Scientist: The target is the bacterial CRISPR type III-B protein Cmr5: MRTLEQERAEFAWQKVQRQSDEYRNLVKSLPAMIMTNGLMQTLAFLQGKGKDHHRDLVNHIVEWLSKREMVEKGSDFKRVMEKLYGSSFQEYQRATEEVLAILRWLRQLVDATIGKS

The starting design is a 67-residue minibinder: MNERFLRSQKDAVERAAKAGDKEIVDAYENLDSKTSKELAYAMKAFKEGKITEKELRKAFARFYEEL

Computed backbone of the complex, before any changes:
Amino acid sequence: MRTLEQERAEFAWQKVQRQSDEYRNLVKSLPAMIMTNGLMQTLAFLQGKGKDHHRDLVNHIVEWLSKREMVEKGSDFKRVMEKLYGSSFQEYQRATEEVLAILRWLRQLVDATIGKS
Amino acid sequence: MNERFLRSQKDAVERAAKAGDKEIVDAYENLDSKTSKELAYAMKAFKEGKITEKELRKAFARFYEEL
Repeated sequence: MRTLEQERAEFAWQKVQRQSDEYRNLVKSLPAMIMTNGLMQTLAFLQGKGKDHHRDLVNHIVEWLSKREMVEKGSDFKRVMEKLYGSSFQEYQRATEEVLAILRWLRQLVDATIGKS
Repeated sequence: MNERFLRSQKDAVERAAKAGDKEIVDAYENLDSKTSKELAYAMKAFKEGKITEKELRKAFARFYEEL
């Protein structure tokens, strides 16, 4: 039986393969942005920027939330945002904590695959 | 995009900057980019009344442009 931390680590390892320096800089900054602006506004920022590394990181976050059953599988950005702003405080806080947890793994493992920072 | 959502982003930035939240300021200061460190310094200066809200927003914009 695998722990949730093992699942997070495996997911993050698979997602950081062949990612750009732009992705590395973005993923390292994202926890600070979430602490400042909250999860929803950070996701909207990423969606609005729309370059490859922004789309990749949004997709990684959404896919992980789907695995945690916090959004429906196959949700596009609109459905994710509708889910989040329709959530109770506790559901929203739990989703935010889960995103911060997967970001911790993504940040740590991205240096292991792309290079030293 | 929902106007409540956009206003909430603006309000959160202003509250964090005015409160001078050390944890948030440290999170930006500890990033490896020049613009994130300049942003952390701008947040401190704004709390001390040394710069305007407009100047602080420009520091945030420079940081966001690099992402």

Where does it sit?

Colleague: Against a helical face of Cmr5, where nonpolar Ala32, Met33, Met35, Ala44 and Phe45 lie among polar Thr36, Asn37 and Gln41. The binder uses helices 1, 2 and 4, plus loop residues Leu31 and Leu67. All structures and binding effects here come from computational prediction, not from experiments.

Scientist: What happens with the binder mutations Phe5→Leu and Tyr64→Phe together?

Colleague: Phe5, in helix 1, rests on target Ala44 and Met81. Tyr64, in helix 4, contacts target Met33 and Phe45 and hydrogen-bonds to Asn37. The pair is predicted to be very damaging. No reliable docking emerges, and neither mutation can be blamed individually.

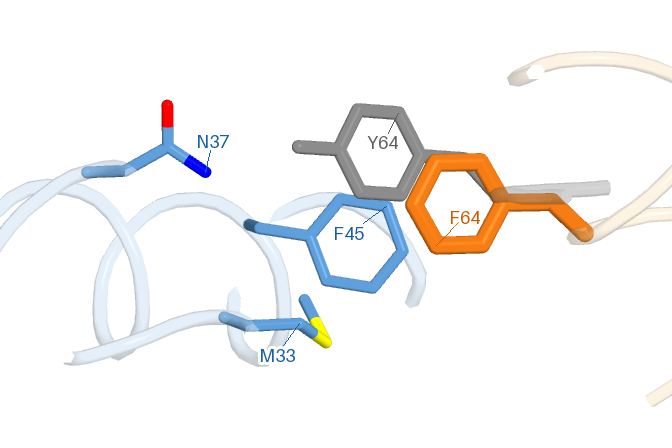
Tyr64→Phe overlaid on the parent's pose near target Met33, Asn37 and Phe45, with the old side chain gray, the new orange and target residues blue. In every panel, a dashed line is a polar contact in that particular model; some don't hold up in repeat predictions, and the text doesn't count them.

Scientist: And Phe60→Ala with Glu65→Asp?

Colleague: Both sit in helix 4, grazing target Thr36 and Lys49 respectively. The modelled interface improves, and this becomes the parent sequence. Ala60 makes no lasting contact and Asp65 still grazes Lys49, but binder Gln9 gains target Phe45, and binder Tyr64 a backbone hydrogen bond to Lys49. Less bulk may let the helices settle differently, though the mutations' contributions cannot be separated.

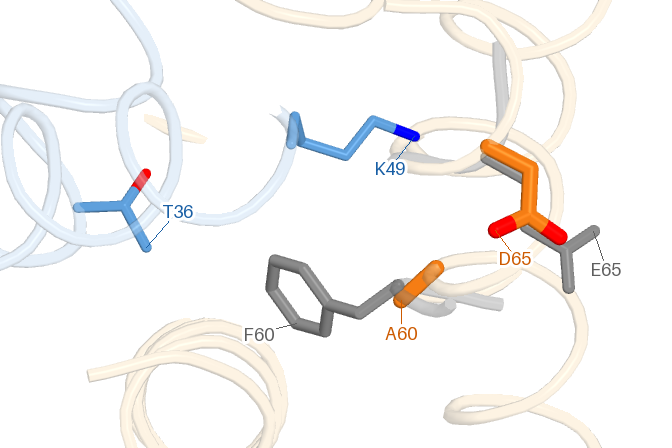
Phe60→Ala and Glu65→Asp with target Thr36 and Lys49.

Scientist: What about Phe63→Leu, on the same helix?

Colleague: Phe63 lies against target Ser29. The mutation is predicted to be strongly deleterious, leaving the binder's placement uncertain. Perhaps the ring supports helix 4 in a way the smaller leucine cannot.

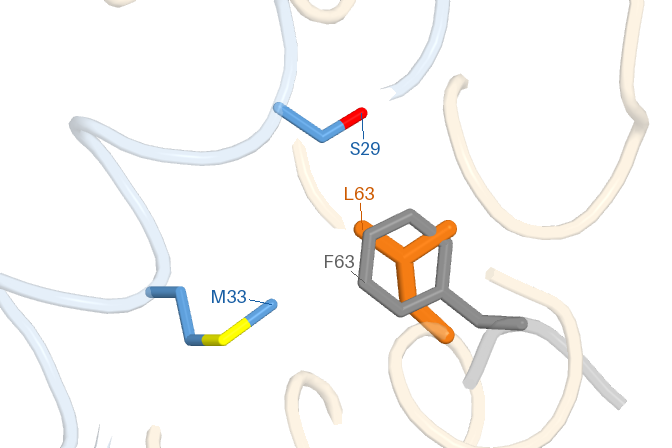
Phe63→Leu beside target Ser29 and Met33.

Scientist: Gln9→Met with Ser33→Glu?

Colleague: Gln9, in helix 1, meets target Asn37 and Phe45, while Ser33, in a binder loop, brushes target Asn25. This design is far inferior by the score and has no dependable pose. Losing an amide beside polar Asn37 could matter, but so could the added charge.

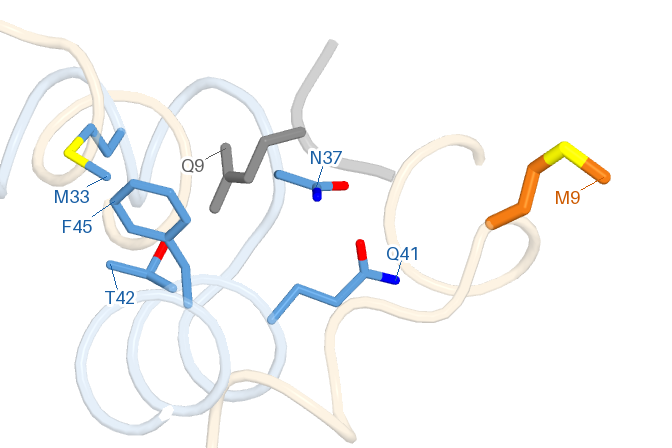
Gln9→Met overlaid on the parent's pose near target Asn37, Gln41 and Phe45.

Scientist: How does Glu66→Asp fare?

Colleague: Glu66, late in helix 4, only skims target Asn25. Shortening it is predicted to be very harmful, and no convincing complex forms. That faint contact doesn't explain it, though aspartate's lower helix propensity might.

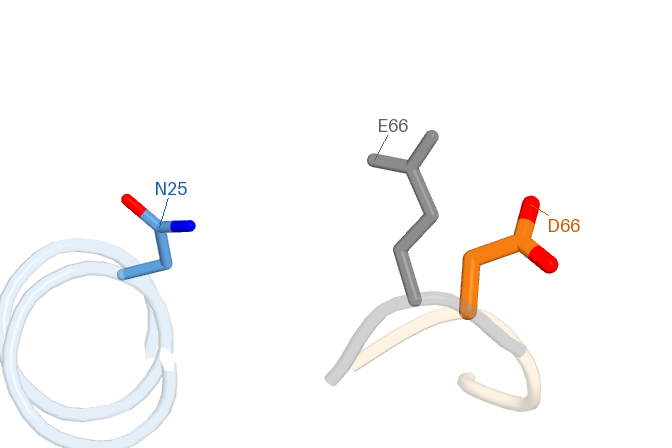
Glu66→Asp beside target Asn25.

Scientist: And Glu66→Tyr, at that same light contact?

Colleague: The modelled interface deteriorates, though less severely. Tyrosine does lie against target Asn25, so an added contact need not be a gain. Both replacements favor helices less than glutamate does, a possible common cause.

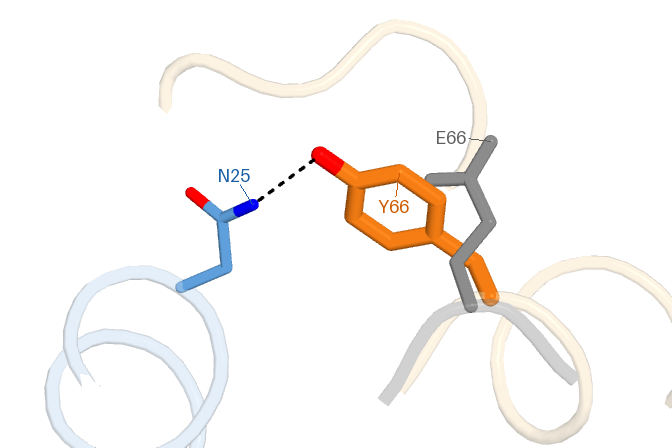
Glu66→Tyr beside target Asn25.

Scientist: What does Phe5→Leu do alone?

Colleague: In the parent sequence, Phe5 rests on target Ala44. The mutation is predicted to be beneficial and is carried forward. Leu5 reaches target Gln41 as well as Ala44, and binder Leu31 picks up target Lys28. An aliphatic side chain may fit this spot more easily than a rigid ring.

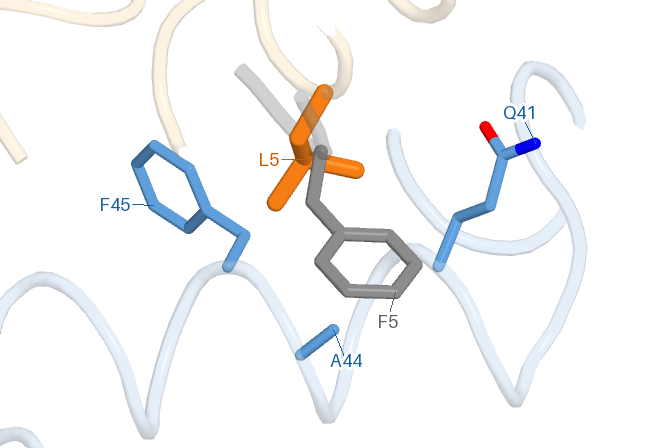
Phe5→Leu among target Gln41, Ala44 and Phe45.

Scientist: And Tyr64→Phe on top of that?

Colleague: Tyr64 still contacts target Met33 and Phe45 and hydrogen-bonds to Asn37. Removing its hydroxyl is predicted to be advantageous, giving a new parent sequence. Phe64 keeps both nonpolar contacts and has a backbone hydrogen bond to target Lys49. Although some packing is lost elsewhere, binder Ser8 now hydrogen-bonds to Asn37, and binder Gln9 to the backbone of target Gln41. Dropping the hydroxyl may free Asn37 for helix 1. Leu5 and Phe64 together fare badly without Ala60 and Asp65, so the background matters.

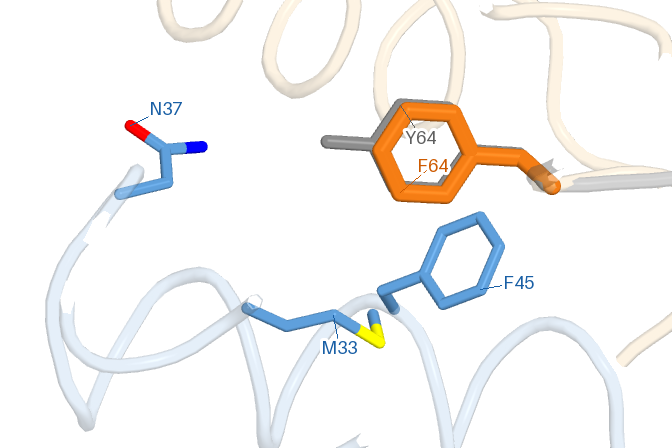
Tyr64→Phe among target Met33, Asn37 and Phe45.

Scientist: What about Glu23→Ala with Thr35→Ser?

Colleague: Glu23, in helix 2, leans on target Met35, while the binder's own Thr35, in helix 3, has no consistent target contact. The pair is predicted to be neutral and is not kept. Ala23 hardly reaches Met35, and binder Ala27 loses it, suggesting that this packing is dispensable.

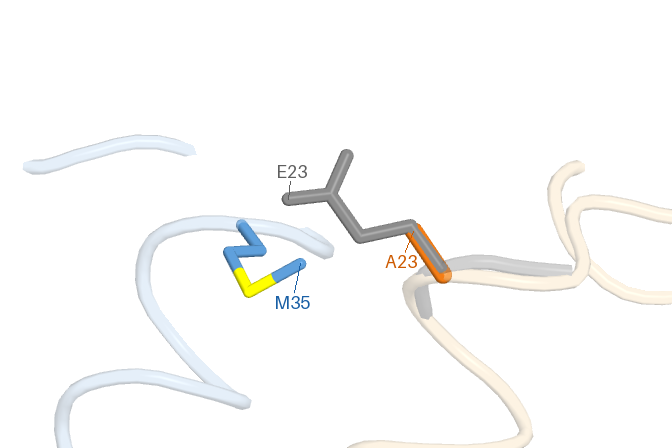
Glu23→Ala beside target Met35.

Scientist: How does Phe63→Leu do in this background?

Colleague: Here Phe63 only brushes target Ser29 and Met33. Leucine is again predicted to be very damaging, with no reliable placement. Such light contacts don't account for that, so the ring may support the binder's own structure.

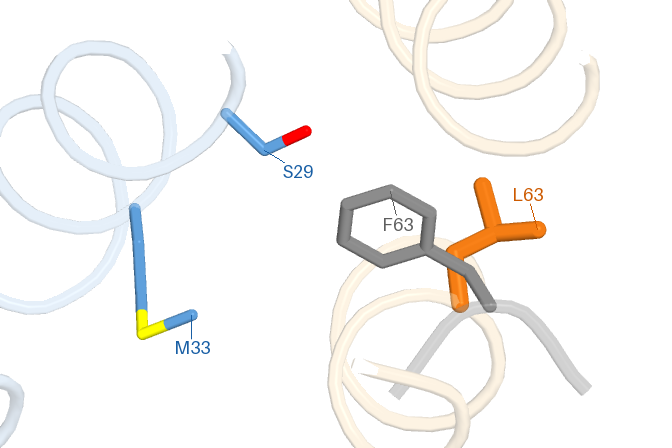
Phe63→Leu near target Ser29 and Met33.

Scientist: And Leu67→Gln, at the C-terminus?

Colleague: Leu67 nestles against target Leu26 and Met33, with a backbone hydrogen bond to His54. Glutamine is predicted to be highly deleterious, and the docking becomes uncertain. A polar amide probably suits those greasy neighbors poorly.

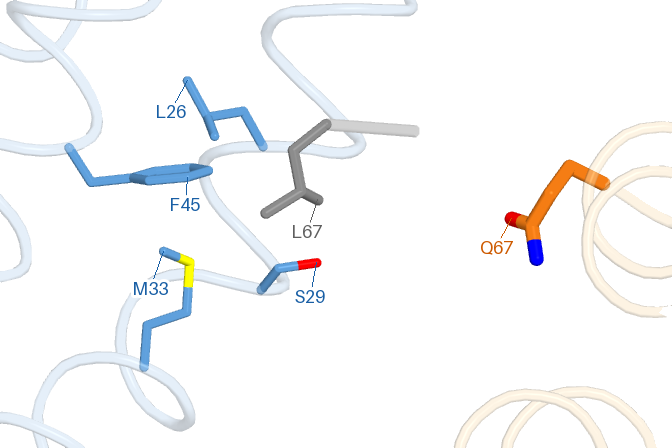
Leu67→Gln overlaid on the parent's pose near target Leu26, Ser29, Met33 and Phe45.

Scientist: Phe64→Trp?

Colleague: Phe64 sits on target Met33 and Phe45, with its backbone bond to Lys49. The modelled interface deteriorates sharply. Tryptophan keeps the packing but loses that bond, and binder Ser8 and Gln9 lose hydrogen bonds to target Asn37 and Gln41. Like tyrosine, it may take up room that helix 1 needs.

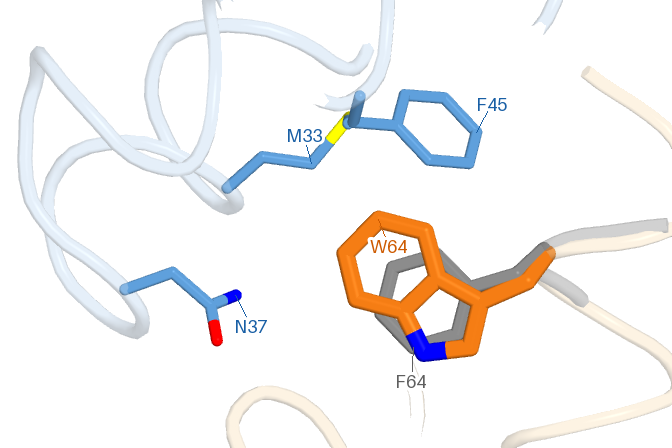
Phe64→Trp among target Met33, Asn37 and Phe45.

Scientist: What comes of Gln9→Ser with Leu31→Tyr?

Colleague: Gln9 contacts target Asn37 and Phe45 and bonds to the Gln41 backbone, while Leu31 touches target Ser29. By the score, this design is far inferior. The binder shifts, with Ser9 hydrogen-bonding to Asn37 and Tyr31 meeting target Lys28, while binder Ser8 loses its Asn37 bonds. Serine may lack glutamine's reach, but either mutation could drive the shift.

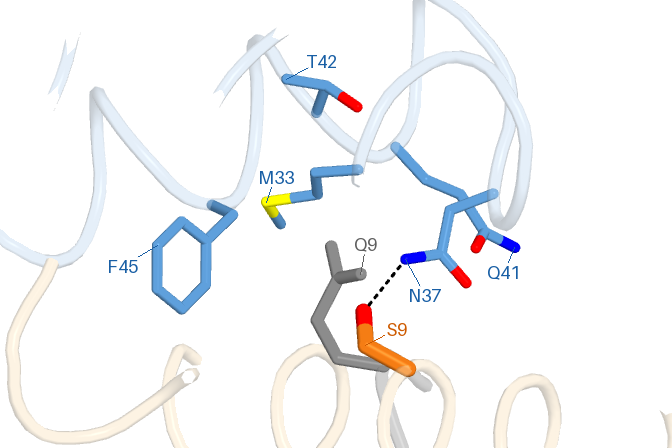
Gln9→Ser among target Asn37, Gln41 and Phe45.

Scientist: And Arg15→Met, further along helix 1?

Colleague: Arg15 makes only glancing contact with target Asn37. The mutation is predicted to be very harmful. Methionine settles on target Thr36, but despite gains elsewhere, binder Ala12 loses Thr36 and binder Ser8 its Asn37 bonds. The new contact may pull helix 1 out of place.

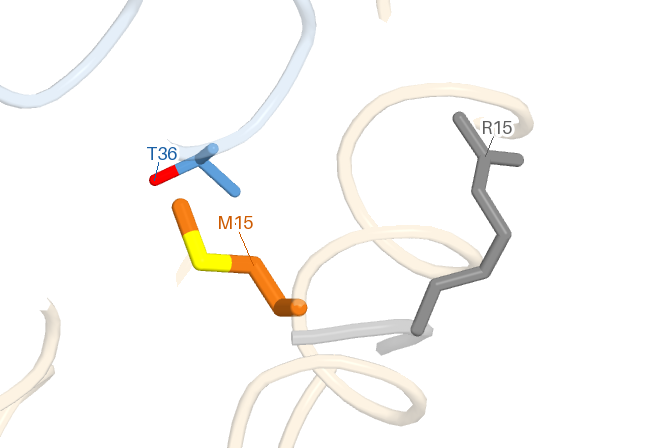
Arg15→Met near target Thr36, with the old binder overlaid on the new pose.

Scientist: Leu5→Met?

Colleague: Leu5 now lies on target Ala44 and Phe45. Methionine is predicted to be tolerated, with no clear gain, so leucine stays. The contacts are unchanged, suggesting that either nonaromatic, hydrophobic side chain can serve.

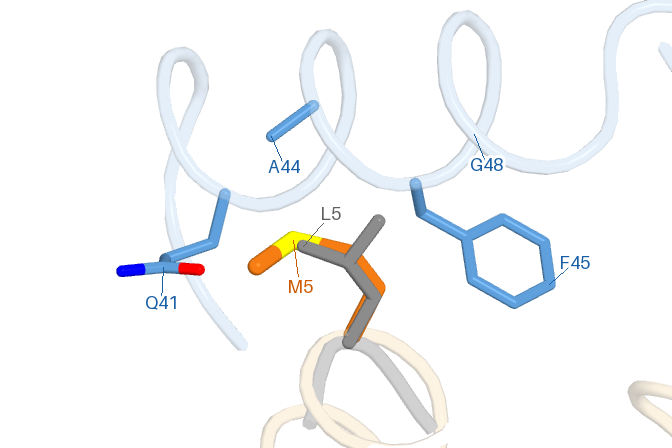
Leu5→Met among target Gln41, Ala44, Phe45 and Gly48.

Scientist: What about Leu67→Trp?

Colleague: That replaces the leucine against target Leu26 and Met33, and is predicted to be severely damaging. No trustworthy pose results. The indole may be too bulky, despite being hydrophobic.

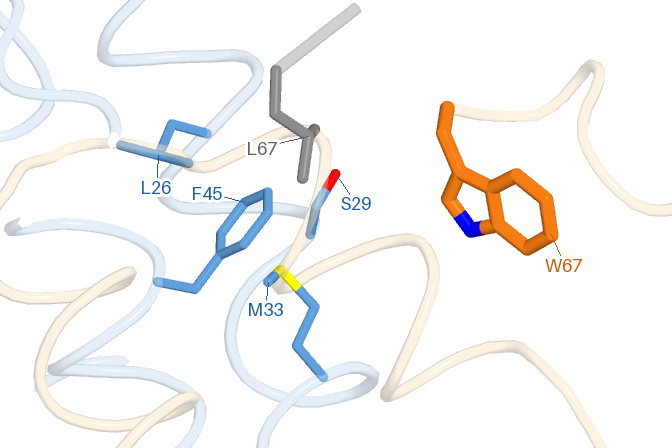
Leu67→Trp overlaid on the parent's pose near target Leu26, Ser29, Met33 and Phe45.

Scientist: And Leu67→Tyr, facing the same residues?

Colleague: It is far inferior by the score, again without a settled placement. Taken with glutamine and tryptophan, this suggests that the spot needs both leucine's nonpolar character and its compact shape.

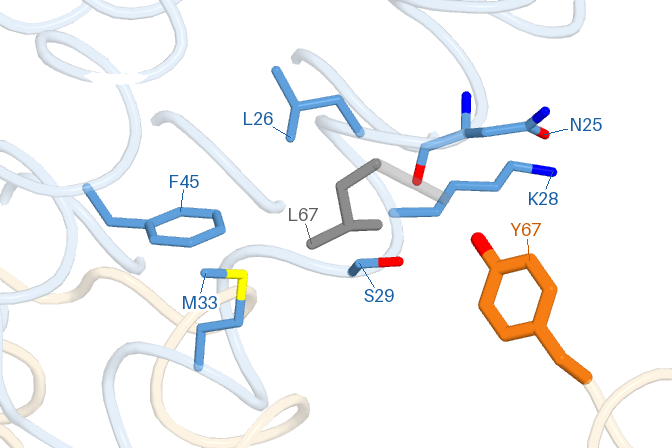
Leu67→Tyr overlaid on the parent's pose near target Leu26, Ser29, Met33 and Phe45.

Scientist: How about Ile24→Leu with Tyr28→Met, in helix 2?

Colleague: Ile24 contacts target Met35, while Tyr28 covers target Ala32 and hydrogen-bonds to Thr36. The pair is predicted to be strongly deleterious, and the docking is unresolved. Methionine lacks tyrosine's hydroxyl, a plausible cause, but the altered branching at binder position 24 may also count.

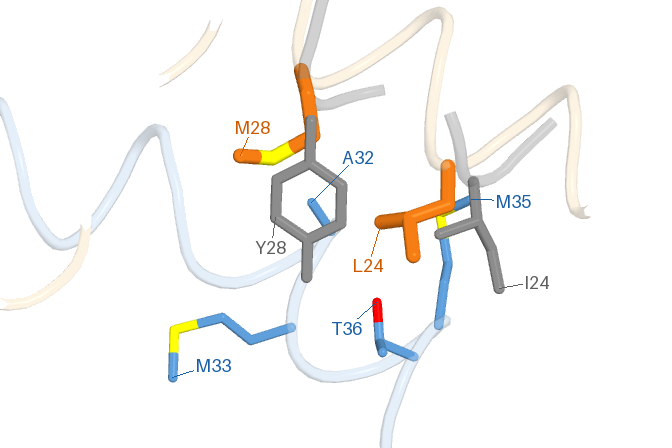
Ile24→Leu and Tyr28→Met overlaid on the parent's pose near target Ala32, Met33, Met35 and Thr36.

Scientist: Which design ranks highest overall?

Colleague: The one carrying Phe5→Leu, Phe60→Ala, Tyr64→Phe and Glu65→Asp: MNERLLRSQKDAVERAAKAGDKEIVDAYENLDSKTSKELAYAMKAFKEGKITEKELRKAAARFFDEL

It is far superior to the start by the score, and its interface is predicted with confidence.

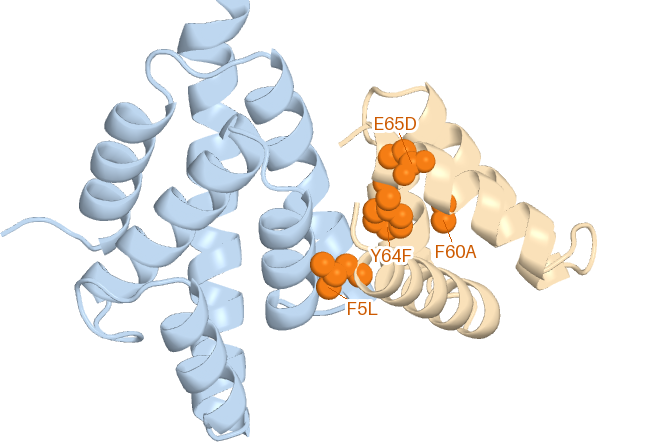
The final complex, with the target pale blue, the binder pale orange and side chains that differ from the start as orange spheres.

Scientist: So what does Cmr5 want from a binder?

Colleague: The predictions favor closely sized nonpolar side chains: leucine or methionine at binder position 5 against target Ala44 and Phe45, phenylalanine at 64 against target Met33 and Phe45, and leucine at 67 against target Leu26 and Met33. Beside these, they favor hydrogen bonds from binder Ser8 and Gln9 to target Asn37 and Gln41. Binder Ile24 and Tyr28 cover target Met35, Ala32 and Thr36, though the evidence for them comes only as a pair, as it does for binder Ala60 and Asp65.

The predictions disfavor rings larger than phenylalanine at 64, polar or aromatic residues at 67, and new contacts made at the expense of Ser8's hydrogen bonds. They also favor keeping binder Arg15, Phe63 and Glu66, since a residue that hardly meets the target is not necessarily free to change.